The starting design is a 126-residue nanobody (VHH) modelled against the transcriptional repressor Mce3R from Gammaproteobacteria. It sits on a mostly helical surface and touches it with all three CDR loops. Nothing here has been tested at the bench: the structures and all effects on binding are a model's predictions.

Target sequence: MHKKVDTKVEEKRVRSKSEEKRSQIIDAAGALFITDGFEKVSMEQIAKSAGVSKQTVYSHFGNKQLLFTAAIDCKCEEYDLAPNKIKQPMGCEEYLSLFSQQLSSLLISEDAIGMFRACISGAGQSEVSKLFWEAGPGKIRRQLRVYLEEQSKLGILCIENIDTAAAQLMSMIVCETQFQSLIGLPQSKSTEELKQYATQCAQLFYKAYRC

Starting nanobody: EVQLVESGGGLVQPGGSLRLSCAASGRISDFDAMAWYRQAPGKGRELVAGIIGEGITIYADSVKGRFTISRDNAKNTLYLQMNSLRPEDTAVYYCAAAVYFSAIGSLSNEKEYDYWGQGTLVTVSS

Predicted complex (target, then binder):
Amino acid sequence: MHKKVDTKVEEKRVRSKSEEKRSQIIDAAGALFITDGFEKVSMEQIAKSAGVSKQTVYSHFGNKQLLFTAAIDCKCEEYDLAPNKIKQPMGCEEYLSLFSQQLSSLLISEDAIGMFRACISGAGQSEVSKLFWEAGPGKIRRQLRVYLEEQSKLGILCIENIDTAAAQLMSMIVCETQFQSLIGLPQSKSTEELKQYATQCAQLFYKAYRC
Amino acid sequence: EVQLVESGGGLVQPGGSLRLSCAASGRISDFDAMAWYRQAPGKGRELVAGIIGEGITIYADSVKGRFTISRDNAKNTLYLQMNSLRPEDTAVYYCAAAVYFSAIGSLSNEKEYDYWGQGTLVTVSS
């Protein structure tokens, strides 16, 4: 799923000067982390790329680890996966369908594929993998778990193990298309086919867990 | 829905120690961020310490090296160990939690937090 320019004009919230500066630094850091990897990138390089002083970068983020997690999180936030980003009212099946479609789009995006490749290339360096998981997949699963628990408390879903259910939905959405992208093969499915697949995953999940 | 309840405040002499606890009614592993704030008499509320995710910690400059934030997911409790207390640490201390924490946000921005405790008073006085 690809959001175009029309959403920028509809933004109701005006970013503070501090938030604009942080976003600028995050964008520079994200690009460098993808091209050069976590270990090779320095705060000096990020500052130079962002057009700010090294002290400004440290003032906003404190260290490279925090900046790395912020870069991953910012990319994920572009896909509006969190329940608090969804306009009301929306039913459970509809939300699960939108979540699944947006997650599928994120997983095959150029930036996500680049970051996954960087993390795979650095496998065995436990700090980088943990930071990536906590800021990306782990955070997304945590937010989905919160939503599923709320729906279960409302009597809409009947789930015995919320953590397992969250993992099941996310695992179904990870499909061969992402794997093909990760290893550099052409994608076998169109954007429309991936959207349909994601919707079908949400439908299966909802049928399995509805009360 | 989630309730945060602070405890462990009290009167202590300069140089003393206190450990604050924040008990949550829900699962604290579900929060993107948790924090301790404080409000001294006649001043605004300020960040003391924060945790992002499972353990990335941040401290205000005034408390670095003296205070330690930690969390225990099994007990659904956030802690603040306060050592070498000074009179300027006198304040009401608040626990705060965010289910969703923005990548461009700041732990110092009170609008980031969804839940707040009622506070516990710490008085450092000789």
């Amino acid at each position: 799923m690809h959001k175009k320019v029309d959403t920028k004009v509809e933004e109701k919230r005006v970013r503070s000067k501090s938030e604009e500066k942080r976003s600028q630094i995050i964008d520079a850091a994200g690009a460098l982390f993808i091209t050069d990897g976590f270990e090779k990138v320095s705060m000096e390089q990020i500052a130079k790329s962002a057009g700010v002083s090294k002290q400004t970068v440290y003032s906003h983020f404190g260290n490279k680890q925090l900046l790395f997690t912020a870069a991953i999180d910012c990319k994920c936030e572009e896909y509006d996966l969190a329940p608090n980003k969804i306009k009301q009212p929306m039913g459970c099946e509809e939300y699960l369908s939108l979540f699944s479609q947006q997650l599928s789009s994120l997983l095959i995006s150029e930036d996500a594929i680049g970051m996954f490749r960087a993390c795979i290339s650095g496998a065995g360096q436990s700090e980088v993998s943990k930071l990536f998981w906590e800021a990306g997949p782990g955070k997304i699963r945590r937010q989905l778990r919160v939503y599923l628990e709320e729906q279960s408390k409302l009597g809409i879903l009947c789930i015995e193990n919320i953590d397992t259910a969250a993992a099941q939905l996310m695992s179904m959405i990870v499909c061969e298309t992402q794997f093909q992208s990760l290893i550099g093969l052409p994608q076998s499915k169109s954007t429309e086919e991936l959207k349909q697949y994601a919707t079908q995953c949400a439908q299966l999940f909802y049928k399995a867990y509805r009360c | 829905e989630v309730q945060l309840v602070e405890s462990g405040g009290g009167l202590v002499q300069p140089g003393g120690s206190l450990r604050l606890s924040c008990a949550a009614s829900g699962r604290i592993s579900d929060f993107d961020a948790m924090a301790w704030y404080r409000q001294a008499p006649g001043k605004g509320r300020e960040l003391v310490a924060g945790i992002i995710g499972e353990g990335i910690t941040i401290y205000a400059d005034s408390v670095k090296g003296r205070f330690t934030i930690s969390r225990d997911n099994a007990k659904n409790t956030l802690y603040l160990q306060m050592n070498s207390l000074r009179p300027e640490d006198t304040a009401v201390y608040y626990c705060a939690a965010a289910v969703y924490f923005s990548a461009i946000g700041s732990l110092s921005n009170e609008k980031e937090y969804d839940y707040w405790g009622q506070g516990t008073l710490v008085t450092v006085s000789s």

Residues are numbered sequentially along each chain, without an antibody numbering scheme. In CDR1, the binder's R27, D30 and D32 form salt bridges with the target's D163, R145 and K139/R142, respectively. In CDR2, binder I56 and I58 both rest against target L66. In CDR3, binder Y100 lies on target A82, P83, N84 and Q143, while binder A103 meets target D73, C74 and E77, and binder I104 reaches target R15 and S23. Every swap is made in the nanobody, and each mutant is built on and compared with the reference, meaning the best design so far.

The double mutant Y100A with F101W is predicted to bind worse than the starting design. Alanine removes the ring that lay against target A82, P83, N84 and Q143, and tryptophan enlarges a residue whose contact was a backbone hydrogen bond with target K139. The mutant cannot be placed reliably on the target, so its new contacts are unknown. Lost packing and added bulk are both plausible causes, and neither swap can be singled out.

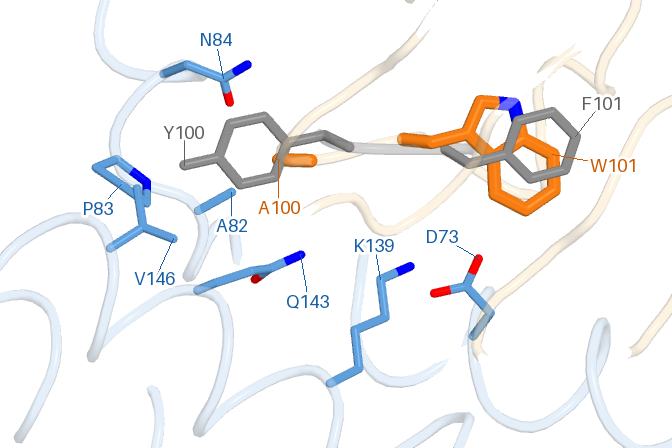
Y100A and F101W, with old side chains in gray, new ones in orange and target residues, including A82, P83, N84, K139 and Q143, in blue. Dashes in these pictures mark polar contacts in a single prediction; some don't hold up in repeat predictions, and the text doesn't count them.

I56T is expected to reduce affinity. Isoleucine gives CDR2 a hydrophobic contact with target L66, whereas threonine keeps the branched shape but is smaller and carries a hydroxyl. No dependable pose emerges for the mutant, though a polar group would probably be a poorer partner for leucine.

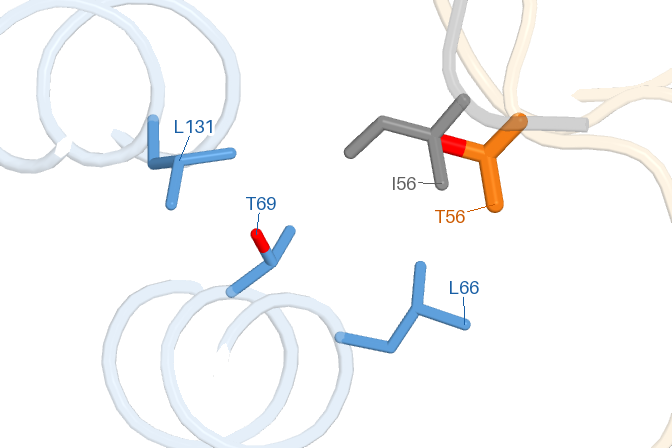
I56T beside target L66, T69 and L131.

I104Y gives a predicted loss. The isoleucine fits against target R15 and S23, and with tyrosine in its place the binding mode becomes uncertain. A long, rigid ring may be hard to accommodate where a compact aliphatic group sat. The starting design remains the reference.

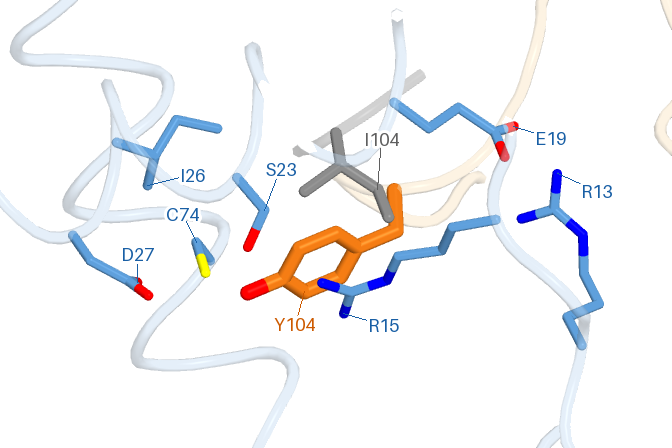
I104Y among target residues including R15, E19, S23 and I26.

I58N is predicted to bind far better. Asparagine still touches target L66, as isoleucine did, and the differences appear around it. Binder I52 now meets L66, binder T57 gains a backbone hydrogen bond with target N63, and binder I56 lies against target Q65, T69 and L131 as well as L66. One reading is that a polar amide suits this spot near the target's G62–N63 loop and lets CDR2 settle more closely. The I58N mutant becomes the reference.

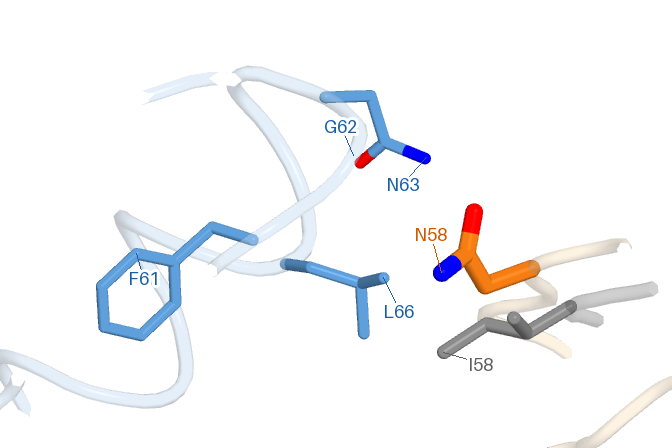
I58N with target F61, G62, N63 and L66.

I56Q brings a large predicted loss. In the reference, the isoleucine nestles among target Q65, L66, T69 and L131, while the glutamine mutant has no trustworthy placement. Threonine and glutamine differ in size and shape, yet both are polar and both lose, which suggests that the two target leucines favor a hydrophobic partner.

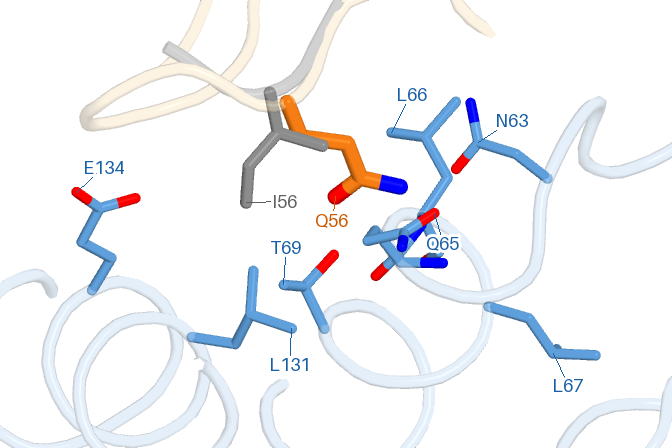
I56Q laid onto the reference's pose, near target Q65, L66, T69 and L131.

With D32T, the nanobody is predicted to bind worse. The aspartate forms salt bridges with target K139 and R142 and a hydrogen bond with target Q143, but threonine merely leans on K139. CDR3 also loses packing, between binder A103 and target D73 and C74, and between binder I104 and target R15. The likely cause is the removal of a negative charge from a basic stretch of helix.

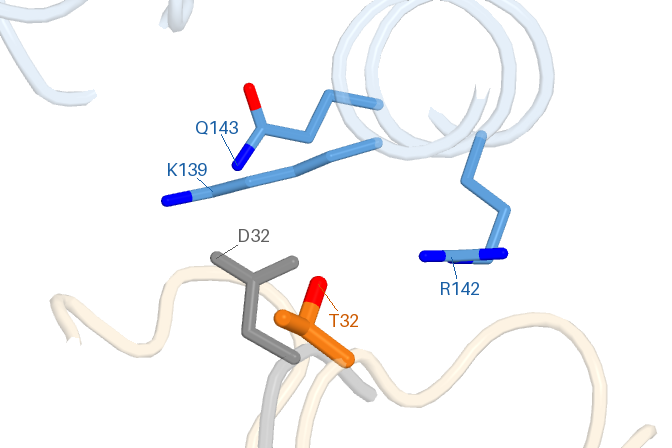
D32T facing target K139, R142 and Q143.

Combining D30S with I56R is expected to reduce affinity sharply. Serine cannot keep the aspartate's salt bridge with target R145, and arginine puts a long, charged side chain where isoleucine met target L66 and L131. The modelled complex is too uncertain to show new contacts. The result agrees with the other polar swaps at binder position 56, but the loss cannot be divided between the two changes.

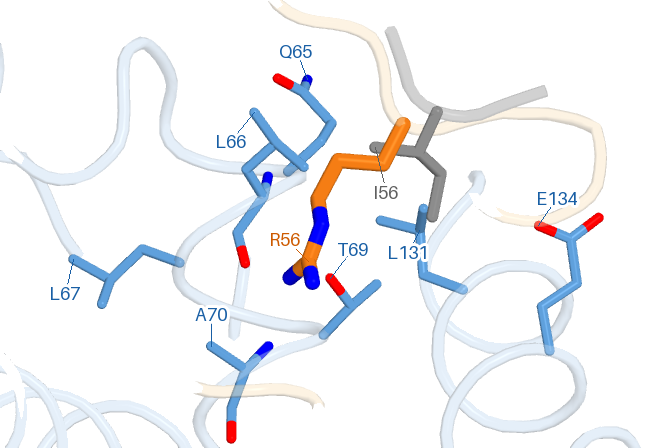
I56R laid onto the reference's pose, with target Q65, L66, T69, L131 and E134.

For I104S, the outcome is a predicted loss. Serine keeps the backbone hydrogen bond that isoleucine makes with target R22 in the reference, but gives up the packing against target R15, E19 and S23. Binder A103 gains a backbone hydrogen bond with target D73, and binder E112 is no longer close to the like charge of target E19. Apparently these changes do not make up for the missing hydrocarbon surface.

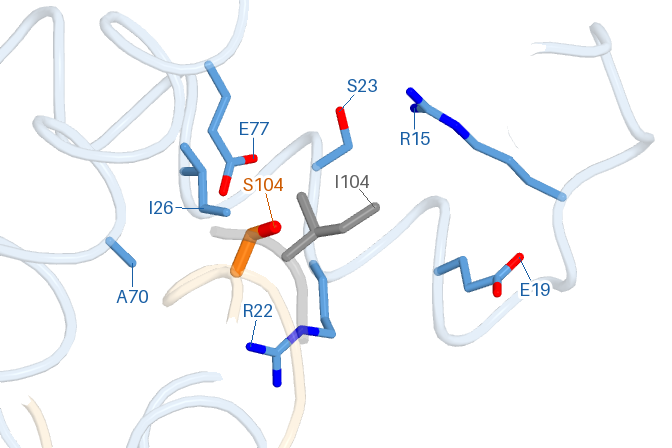
I104S with target R15, E19, R22, S23 and I26.

The I52N mutant is predicted to bind far worse. Binder I52 touches target L66 in the reference, and no convincing arrangement is found once it becomes asparagine. The isoleucine may supply hydrophobic cover or help hold CDR2 in shape. The same substitution gave a large predicted gain at binder position 58, so two residues touching one leucine can have quite different needs.

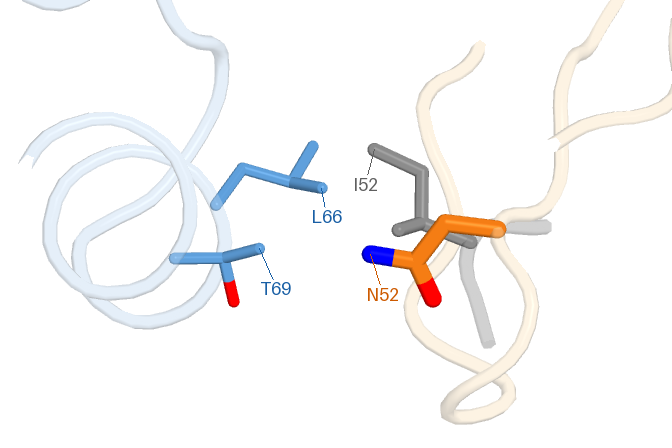
I52N next to target L66 and T69.

T57S leaves predicted binding about the same. The hydrogen bond with target N63 is a backbone interaction and survives the swap, which may be why threonine's methyl group matters little. Binder S106 picks up a contact with target R22, to no evident benefit. The swap is not kept, and the reference still carries I58N alone.

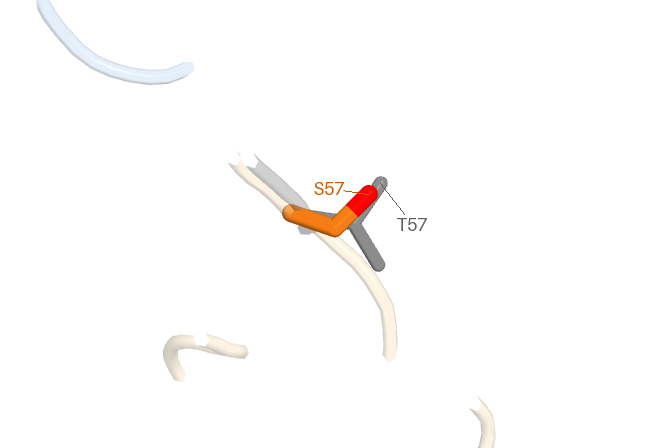
T57S, with no target residue near enough to be drawn.

I104E is expected to reduce affinity greatly. Glutamate forms a salt bridge with target R15 and retains the backbone hydrogen bond with target R22, but the isoleucine's packing on target R15, E19 and S23 is gone. Binder A103 and E112 change contacts as they did with serine, and binder E54 now sits near the like charge of target E134. The new salt bridge may not repay the cost of stripping water from a carboxylate. With tyrosine, serine and glutamate all losing, this position seems to prefer an aliphatic side chain.

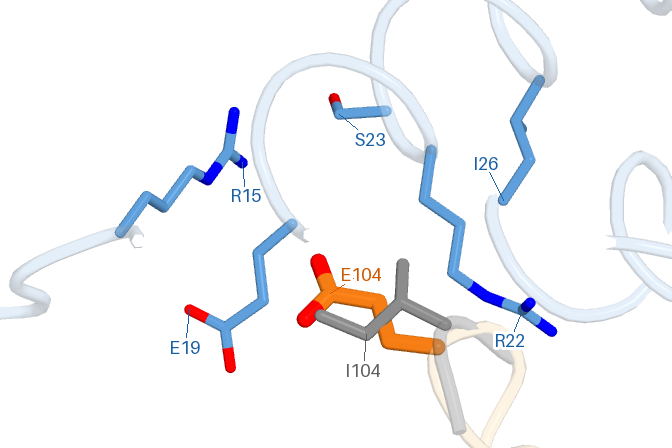
I104E among target R15, E19, R22, S23 and I26.

Together, A103R and S106W produce a predicted loss. Binder A103 sat against target D73, C74 and E77; arginine instead lies along target T69, D73 and A135, trades a backbone hydrogen bond with E77 for one with D73, and brings its charge close to target K139 and R142. Tryptophan rests on target R22 and H60, where serine only grazed R22.

The whole nanobody shifts. It gains some contacts, including a hydrogen bond from binder S102 to target E77, but its losses include the hydrogen bonds from binder D32 to target Q143 and from binder T57 to target N63. Repulsion or extra bulk could be responsible, and the two swaps are not tested apart.

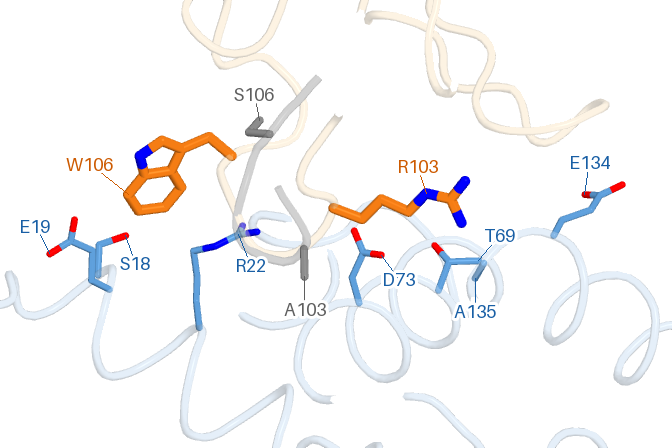
A103R and S106W with target residues including R22, T69, D73 and A135.

A large predicted loss follows from D30Y. The aspartate pairs with target R145 and touches target V146, though it lies near the like charge of target E149. Tyrosine turns to target R142 instead, lying against it and forming a hydrogen bond. Binder S29 gains a hydrogen bond with E149, but binder R27 loses both its contact with R145 and its salt bridge with target D163. The swap thus seems to undo a neighbor's charge pairing along with its own.

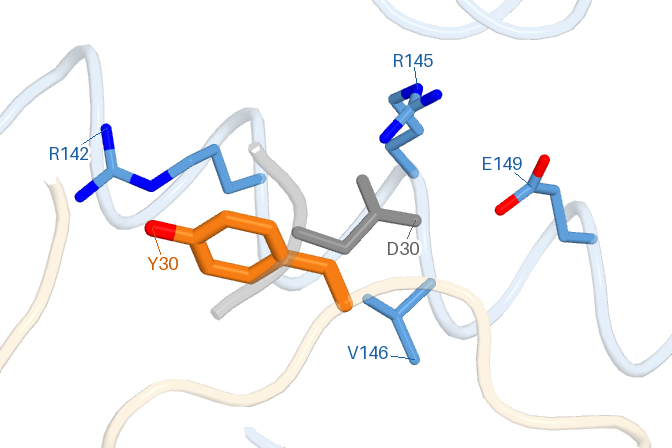
D30Y beside target R142, R145, V146 and E149.

G105Y is expected to enhance affinity. Glycine hardly reaches target R22, whereas the tyrosine residue makes a backbone hydrogen bond with it. Elsewhere in CDR3, binder V99 and S102 gain hydrogen bonds with target Q143 and E77, respectively, and binder Y100 exchanges target N84 for K139. Packing is lost between binder I52 and target L66, and between binder A103 and target D73. The ring has no clear contact of its own, so the benefit may come from replacing a flexible glycine and reshaping the loop. This mutant, carrying I58N and G105Y, becomes the reference.

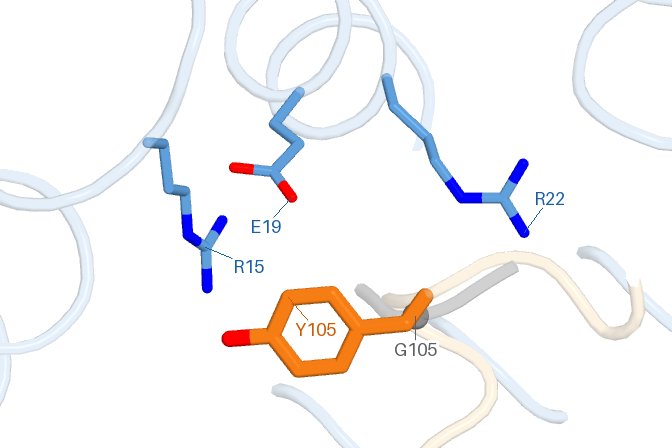
G105Y near target R15, E19 and R22.

The pair N109D and E112R is predicted to bind better. Neither position holds a persistent contact with the target, before or after. Binder Y100 returns from target K139 to N84, binder I56 leaves target T69, and binder V99 loses its hydrogen bond with target Q143. These contacts do not explain the gain, and neither swap can be credited alone. Both are carried forward.

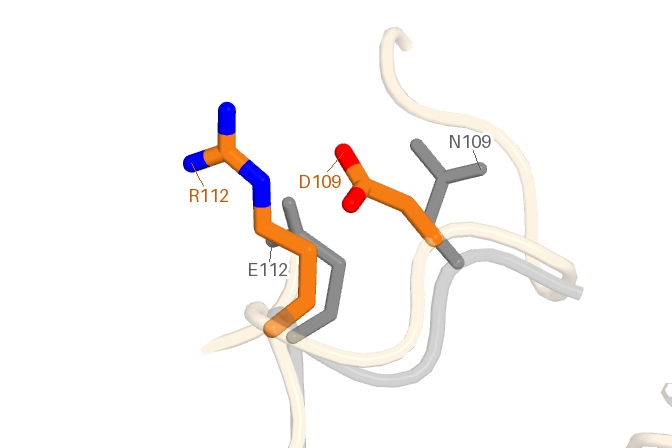
N109D and E112R, with no target residue close enough to be shown.

The best design overall carries I58N, G105Y, N109D and E112R. It is predicted to bind far better than the starting nanobody, and its interface is modelled with confidence.

Final nanobody: EVQLVESGGGLVQPGGSLRLSCAASGRISDFDAMAWYRQAPGKGRELVAGIIGEGITNYADSVKGRFTISRDNAKNTLYLQMNSLRPEDTAVYYCAAAVYFSAIYSLSDEKRYDYWGQGTLVTVSS

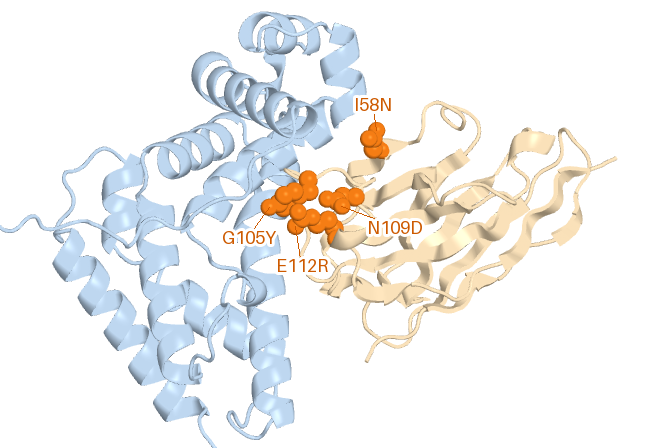
The whole final complex, with the target in pale blue, the binder in pale orange and the side chains that differ from the start as orange spheres.

The predictions favor a binder that matches each part of this Mce3R surface with different chemistry. In CDR1, they favor aspartates at binder positions 30 and 32, facing target R145 and R142, with binder R27 paired to target D163. In CDR2, they favor hydrophobic isoleucine at position 56, against target L66 and L131, and asparagine over isoleucine at 58. Isoleucine is also preferred to asparagine at binder position 52, although its direct contact does not persist in the final design. Binder position 57 makes a backbone hydrogen bond with target N63 and accepts threonine or serine.

In CDR3, the favored design keeps the ring of Y100 on target A82, P83, N84 and Q143, along with F101 and a small residue at 103, though these were changed only in double mutants. Binder S102 hydrogen-bonds to target E77, and binder residues 103 to 105 make backbone hydrogen bonds with target R22. Isoleucine is the best residue tried at 104, where it ends up against target I26, D73, C74 and E77. Tyrosine is preferred to glycine at binder position 105, and binder D109 and R112 are favored as a pair. The predictions argue against removing the CDR1 acids, putting polar or charged side chains at binder positions 52, 56 or 104, and adding bulk at 103 and 106 together.